# Changing a minibinder against a Bacillus group-specific protein

The target is a group-specific protein from Bacillus, or possibly one domain of it.

Target sequence: MTNNHEFINLALDCEHIIKHNIPSNPDDAKRYHLMLDELKGLRMTIKSNQLNDKLYYLSITQMLEKDDPEEVLQVVLKLNTFYCNYCQNV

Starting binder: QPPLTKEEAKKVKKELEEIVKKAGLKDVKVVPVENDNFYVLFKPKDKKEIEKIAPELIGVVSKYAIKKPVNIYFLYIGQ

Predicted starting complex, target first:
Amino acid sequence: MTNNHEFINLALDCEHIIKHNIPSNPDDAKRYHLMLDELKGLRMTIKSNQLNDKLYYLSITQMLEKDDPEEVLQVVLKLNTFYCNYCQNV
Amino acid sequence: QPPLTKEEAKKVKKELEEIVKKAGLKDVKVVPVENDNFYVLFKPKDKKEIEKIAPELIGVVSKYAIKKPVNIYFLYIGQ
Repeated sequence: MTNNHEFINLALDCEHIIKHNIPSNPDDAKRYHLMLDELKGLRMTIKSNQLNDKLYYLSITQMLEKDDPEEVLQVVLKLNTFYCNYCQNV
Repeated sequence: QPPLTKEEAKKVKKELEEIVKKAGLKDVKVVPVENDNFYVLFKPKDKKEIEKIAPELIGVVSKYAIKKPVNIYFLYIGQ
């Protein structure tokens, strides 16, 4: 399995977890939908081998908040860890 | 090299949390990812205090990293 394929799978896992944790608060729900949009964009970017190698971390990590469900924090941070270790050197 | 066990990761998380608590940082979150990557999530307002305790936090991870790959990340979060 290629690193790009694994990144796409991890991004899909993030989307799954986020979709099942959409908050009732409207501002937080909007943020979660923006996170889903970002993940879709990342999957399209990596699929076309256009992933930007200038980032030290994924911008989606800046959309996290301390009180987000632990599983949301963990899955997004897992994607970030994979990106930092395996995708930036394309 | 095998990653930390779940028990070891719990110890690392607890030690990191105790340092954060001792520093009075209530908006800081410690998140273990796959037992061997520890994120210290903090807000910009806490940057200076995080910098003061960072050597101690790194020291906790380094103690376990002698024979196992273990990492710590300091990451800004929301507002």

All structures and binding outcomes here are computed predictions, not laboratory observations.

## Trial 1: Val33Ala and Tyr76Leu

What is the binding outcome of Val33Ala with Tyr76Leu?

Result: Predicted binding is impaired, so the starting binder remains the working design. In the binder's first strand, Val33 rests against target Leu77 and Lys78, whereas alanine only grazes target Gln74. Position 76, in the third strand, skims target Thr61 and Gln62 either way. Lost nonpolar packing is a plausible cause, but neither change is tested alone.

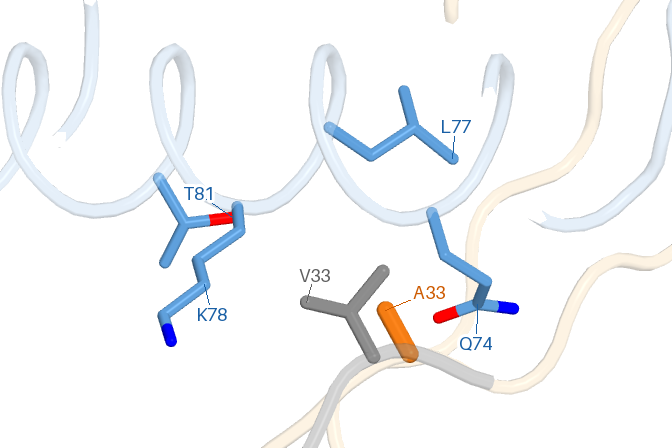
Val33Ala, with the old side chain gray, the new one orange, and target Gln74, Leu77, Lys78 and Thr81 blue. The close-ups each come from a single predicted structure, whose polar contacts are dashed; the text counts only contacts that most of the models share.

## Trial 2: Lys29Glu

Does Lys29Glu improve, impair or maintain binding?

Result: It likely impairs binding and is dropped. First-strand Lys29 lies against target Lys66 and Leu73 and forms a salt bridge with target Glu70. Glutamate keeps only the Lys66 contact, and its negative charge cannot pair with Glu70.

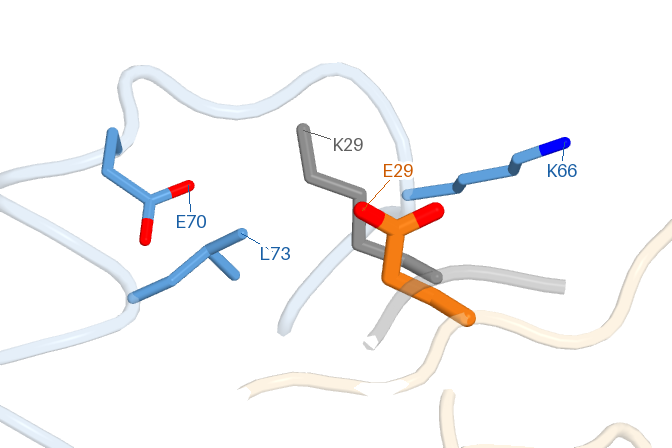
Lys29Glu with target Lys66, Glu70 and Leu73.

## Trial 3: Glu34Arg

Is Glu34Arg predicted to strengthen or weaken binding?

Result: It is predicted to weaken binding greatly and is discarded. Glu34, in a binder loop, forms a salt bridge with target Lys78. Arginine cannot be placed reliably, so repulsion between the positive charges is only an inference.

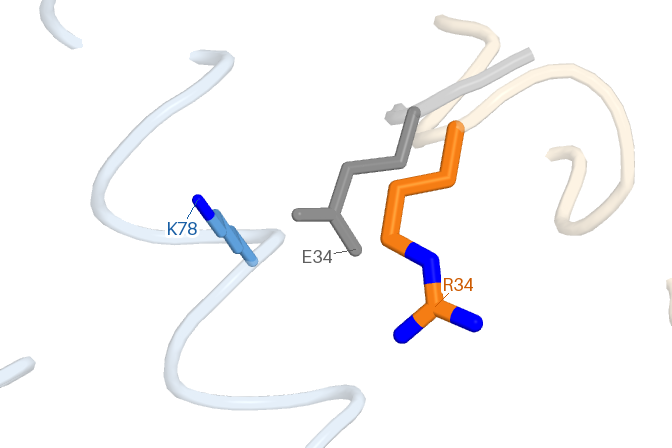
Glu34Arg with target Lys78.

## Trial 4: Leu75His

How would binding shift with Leu75His?

Result: Predicted binding hardly shifts, and Leu75 stays. Both side chains reach from the third strand to target Tyr57 and Thr61, and histidine adds a hydrogen bond to Thr61. Binder Lys13 also replaces Lys29 as the salt-bridge partner of target Glu70. The new hydrogen bond may merely repay the cost of removing histidine from water.

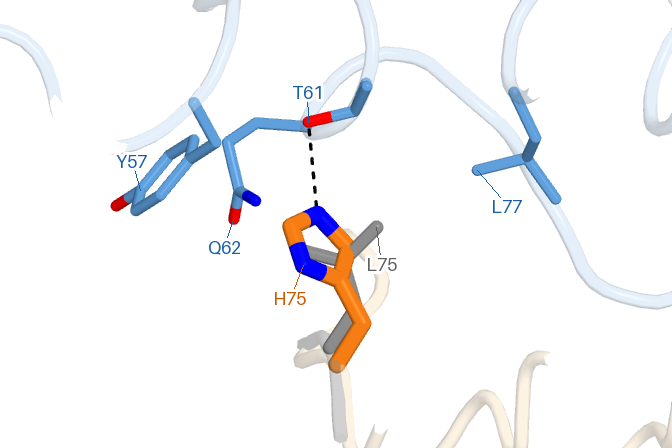
Leu75His with target Tyr57, Thr61, Gln62 and Leu77.

## Trial 5: Glu34Ala

What is the call on Glu34Ala: keep, cut or indifferent?

Result: Cut; computed binding worsens. Alanine gives up the loop's salt bridge to target Lys78 and makes no lasting contact. As no positive charge is introduced, this suggests the acidic group itself is useful.

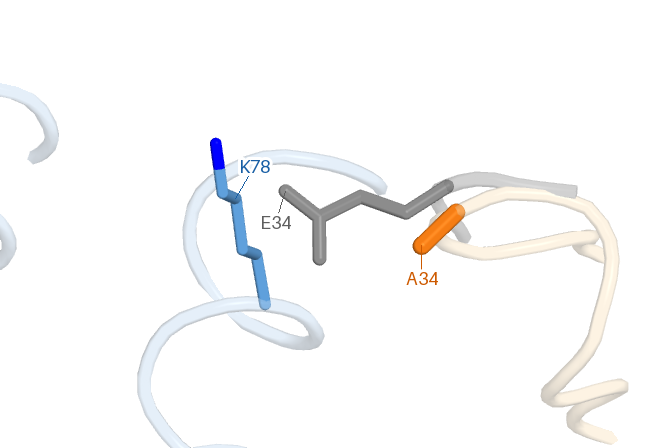
Glu34Ala with target Lys78.

## Trial 6: Asp27Leu and Tyr39Ala

How does binding fare with Asp27Leu and Tyr39Ala?

Result: Modelled binding is severely impaired, and both are dropped. Binder loop residue Asp27 only brushes target Lys66, while second-strand Tyr39 presses on target Leu77 and hydrogen-bonds to target Asn80 and Thr81. Tyr39 has more to lose, but the changes come together and the variant's geometry is uncertain.

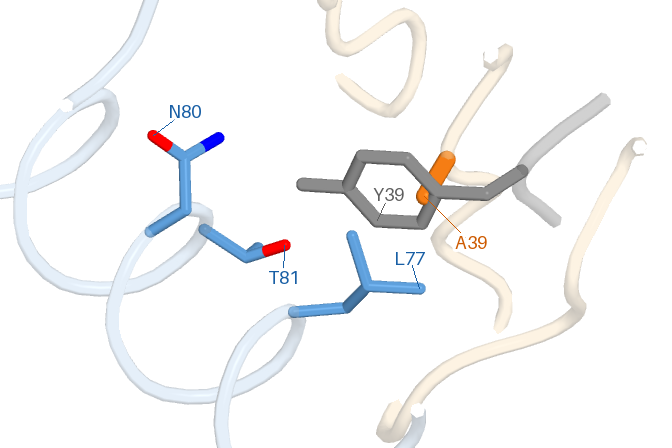
Tyr39Ala with target Leu77, Asn80 and Thr81.

## Trial 7: Tyr73Arg

Is Tyr73Arg likely to improve, impair or maintain binding?

Result: It is expected to improve binding and joins the working design. Third-strand Tyr73 scarcely reaches target Thr81 and Asn85. Arginine, a long and flexible hydrogen-bond donor, bonds to Asn85, which probably explains the gain.

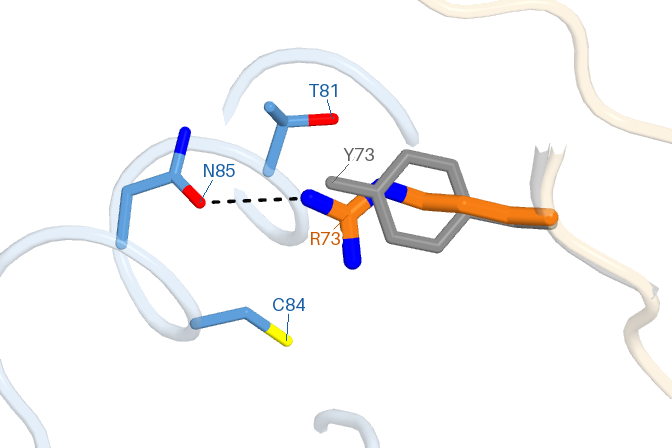
Tyr73Arg with target Thr81, Cys84 and Asn85.

## Trial 8: Pro32Val

Does Pro32Val strengthen or weaken predicted binding?

Result: It is predicted to strengthen binding and is carried forward. Either residue bonds to target Gln74 through the first strand's backbone. Elsewhere, binder Arg73 gains contact with target Tyr57 and Cys84, while binder Val31 and Tyr76 lose contacts. Valine generally suits strands better than proline, but the contacts offer no clear explanation.

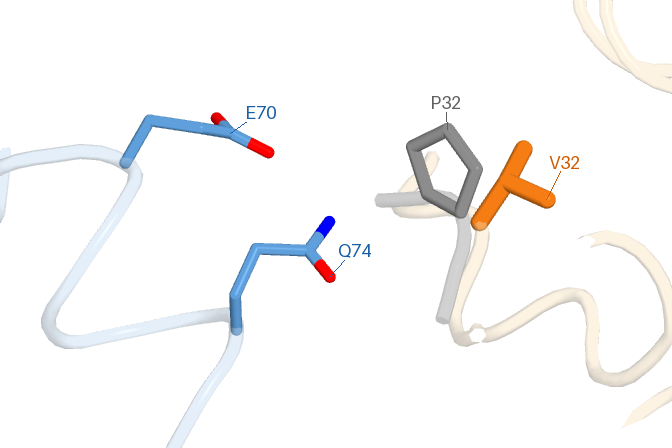
Pro32Val with target Glu70 and Gln74.

## Trial 9: Leu75Met

How would binding move if the binder took on Leu75Met?

Result: It would likely weaken, so leucine stays. Methionine keeps the third-strand contacts with target Tyr57 and Thr61 and also reaches target Leu77. These contacts do not explain the loss; restraining a more flexible side chain may carry a cost.

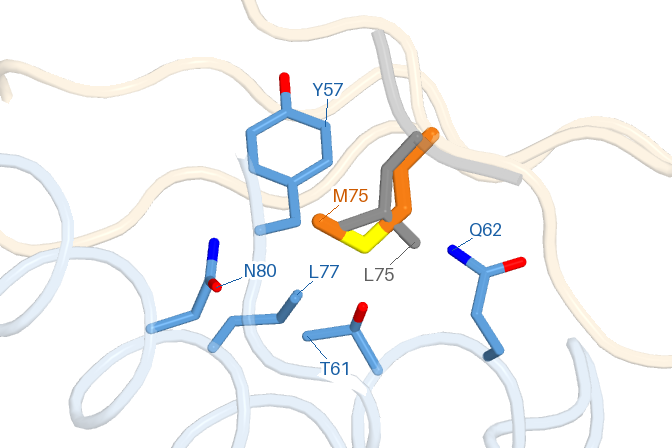
Leu75Met with target Tyr57, Thr61 and Leu77.

## Trial 10: Glu34Asp

Keep, cut or indifferent: where does Glu34Asp fall?

Result: Indifferent; predicted binding is about flat, and Glu34 stays. The shorter aspartate preserves the loop's packing and salt bridge with target Lys78. Charge appears to matter more here than length.

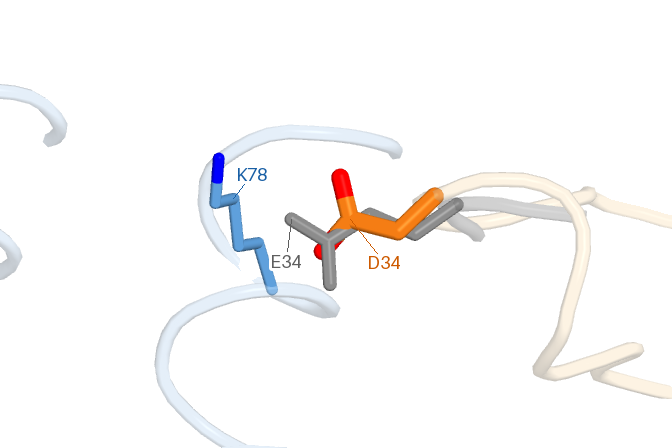
Glu34Asp with target Lys78.

## Trial 11: Lys29Glu

What does Lys29Glu do to binding with Val32 and Arg73 in place?

Result: Predicted binding is sharply impaired, so Lys29 is retained. This first-strand lysine now touches target Lys66 and Leu73 without a salt bridge. Glutamate loses those contacts and sits near target Glu70, where like charges probably repel.

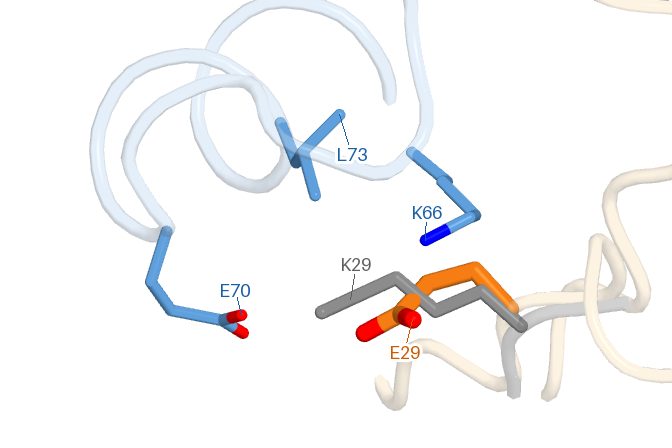
Lys29Glu with target Lys66, Glu70 and Leu73.

## Trial 12: Tyr39Ala

Would Tyr39Ala alone improve, impair or maintain binding?

Result: It is expected to impair binding heavily and is dropped. Alanine still meets target Leu77 from the second strand, but loses tyrosine's hydrogen bonds to target Asn80, Thr81 and the Leu77 backbone. Isolated this way, Tyr39 looks like an anchor of the interface.

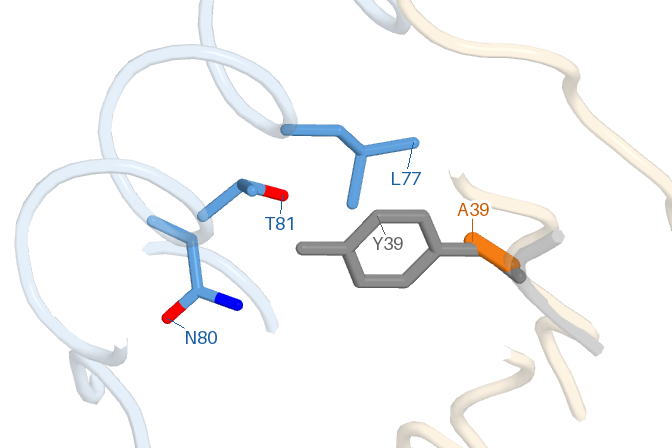
Tyr39Ala with target Leu77, Asn80 and Thr81.

## Trial 13: Tyr39Arg

Should Tyr39Arg strengthen or weaken binding?

Result: It is predicted to weaken binding greatly, and tyrosine stays. The model gives no dependable placement for this second-strand arginine. A flexible, charged chain presumably cannot match the way tyrosine's rigid ring and hydroxyl fit target Leu77, Asn80 and Thr81.

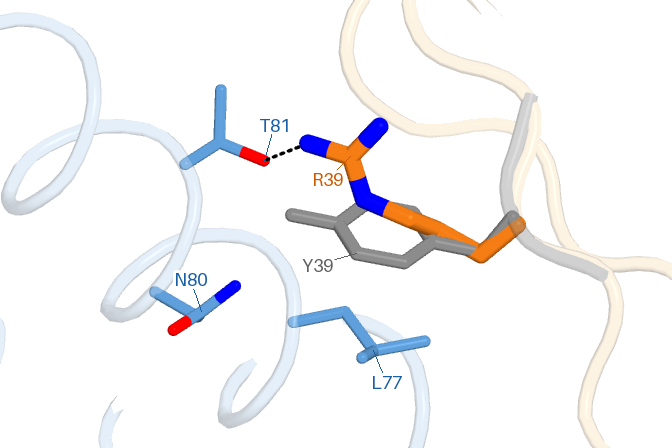
Tyr39Arg with target Leu77, Asn80 and Thr81.

## Trial 14: Tyr76Ile

How would binding respond to Tyr76Ile?

Result: Modelled binding strengthens, and Ile76 enters the working design. Tyrosine grazes target Thr61 and Gln62, isoleucine only Gln62. Elsewhere, target Glu65 gains a salt bridge with binder Lys43 and contact with binder Ile77, and binder Lys29 bonds to the target's Lys66 backbone. Binder Leu41 and Arg73 lose some packing. The benefit may be indirect, with isoleucine settling the third strand.

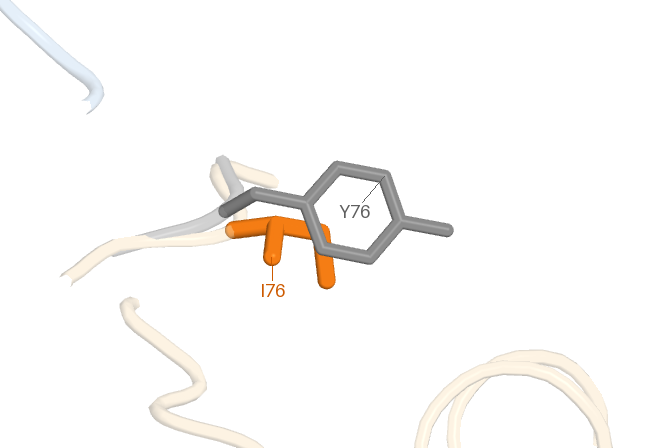
Tyr76Ile, with no target residue near enough to draw.

## Trial 15: Leu75Phe and Ile76Lys

What is the call on Leu75Phe with Ile76Lys: keep, cut or indifferent?

Result: Cut; computed binding is far worse. In the third strand, phenylalanine meets target Tyr57 and Thr61 as leucine does, and position 76 gains a backbone hydrogen bond to target Gln62. However, the binder loses Lys43's salt bridge, Lys29's hydrogen bond and Phe74's backbone bond to target Tyr57. The bulkier ring or the new charge may disturb the fit; the trial cannot separate them.

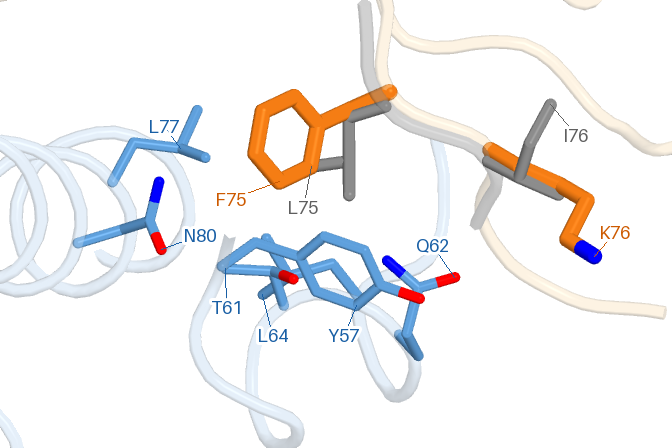
Leu75Phe and Ile76Lys with target Tyr57, Thr61, Gln62 and Leu64.

## Trial 16: Tyr39Pro and Arg73Gln

What is the binding outcome of Tyr39Pro with Arg73Gln?

Result: Predicted binding is greatly impaired, and neither is kept. Proline touches target Leu77 but loses all of tyrosine's hydrogen bonds, and may distort the second strand. In the third, glutamine trades arginine's bond to target Asn85 for faint contact with target Tyr56 and Asn80. Both changes could contribute.

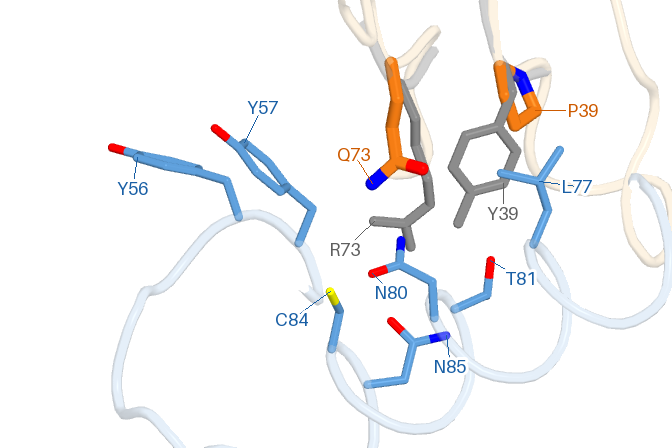
Tyr39Pro and Arg73Gln with target Tyr56, Leu77, Asn80, Thr81 and Asn85.

## Trial 17: Val70Ala and Ile76Leu

Do Val70Ala and Ile76Leu improve, impair or maintain binding?

Result: They likely improve binding, and both are kept. Binder loop position 70 has no persistent target contact before or after. Third-strand Leu76 brushes target Thr61 as well as Gln62. Binder Arg73 regains contact with target Tyr57, while binder Lys43 loses its salt bridge. These shifts do not clearly explain the gain, and neither change can claim it alone.

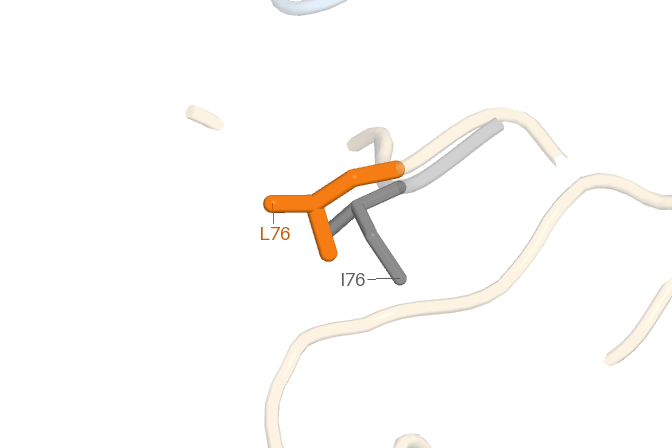
Ile76Leu, with no target residue near enough to draw.

## The final design

The best design comes from trial 17. It carries Pro32Val, Val70Ala, Tyr73Arg and Tyr76Leu relative to the start, and is predicted to bind far better.

Final binder: QPPLTKEEAKKVKKELEEIVKKAGLKDVKVVVVENDNFYVLFKPKDKKEIEKIAPELIGVVSKYAIKKPANIRFLLIGQ

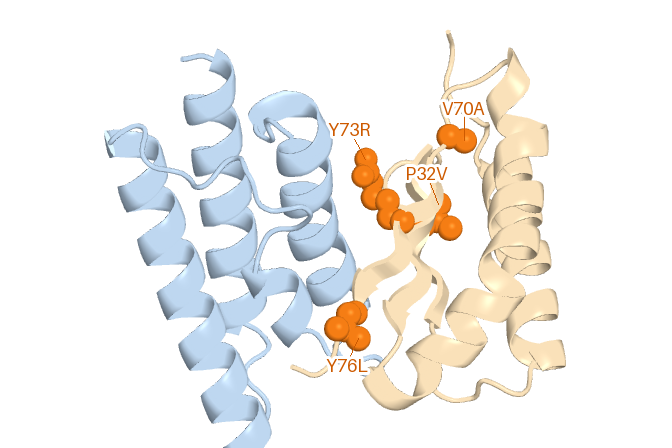
The final complex, with the target pale blue, the binder pale orange and side chains that differ from the start as orange spheres.

## What this target wants from a binder

The predictions strongly favor tyrosine at binder position 39, lying against target Leu77 and hydrogen-bonding to target Asn80 and Thr81. They also favor complementary charges: lysine at 29 near target Glu70, and glutamate or aspartate at 34 facing target Lys78. Arginine at 73 supplies a hydrogen bond to target Asn85.

For packing, leucine at binder position 75 suits target Tyr57 and Thr61, with histidine about equal. Valine at 33 seems worth keeping against target Leu77 and Lys78, though it is never changed alone. Valine at 32 and an aliphatic residue at 76 appear to help indirectly.

The predictions disfavor alanine or arginine at binder position 39, and probably proline too, along with glutamate at 29, loss of the acid at 34, methionine at 75, and Phe75 paired with Lys76. An added contact does not by itself mean stronger predicted binding.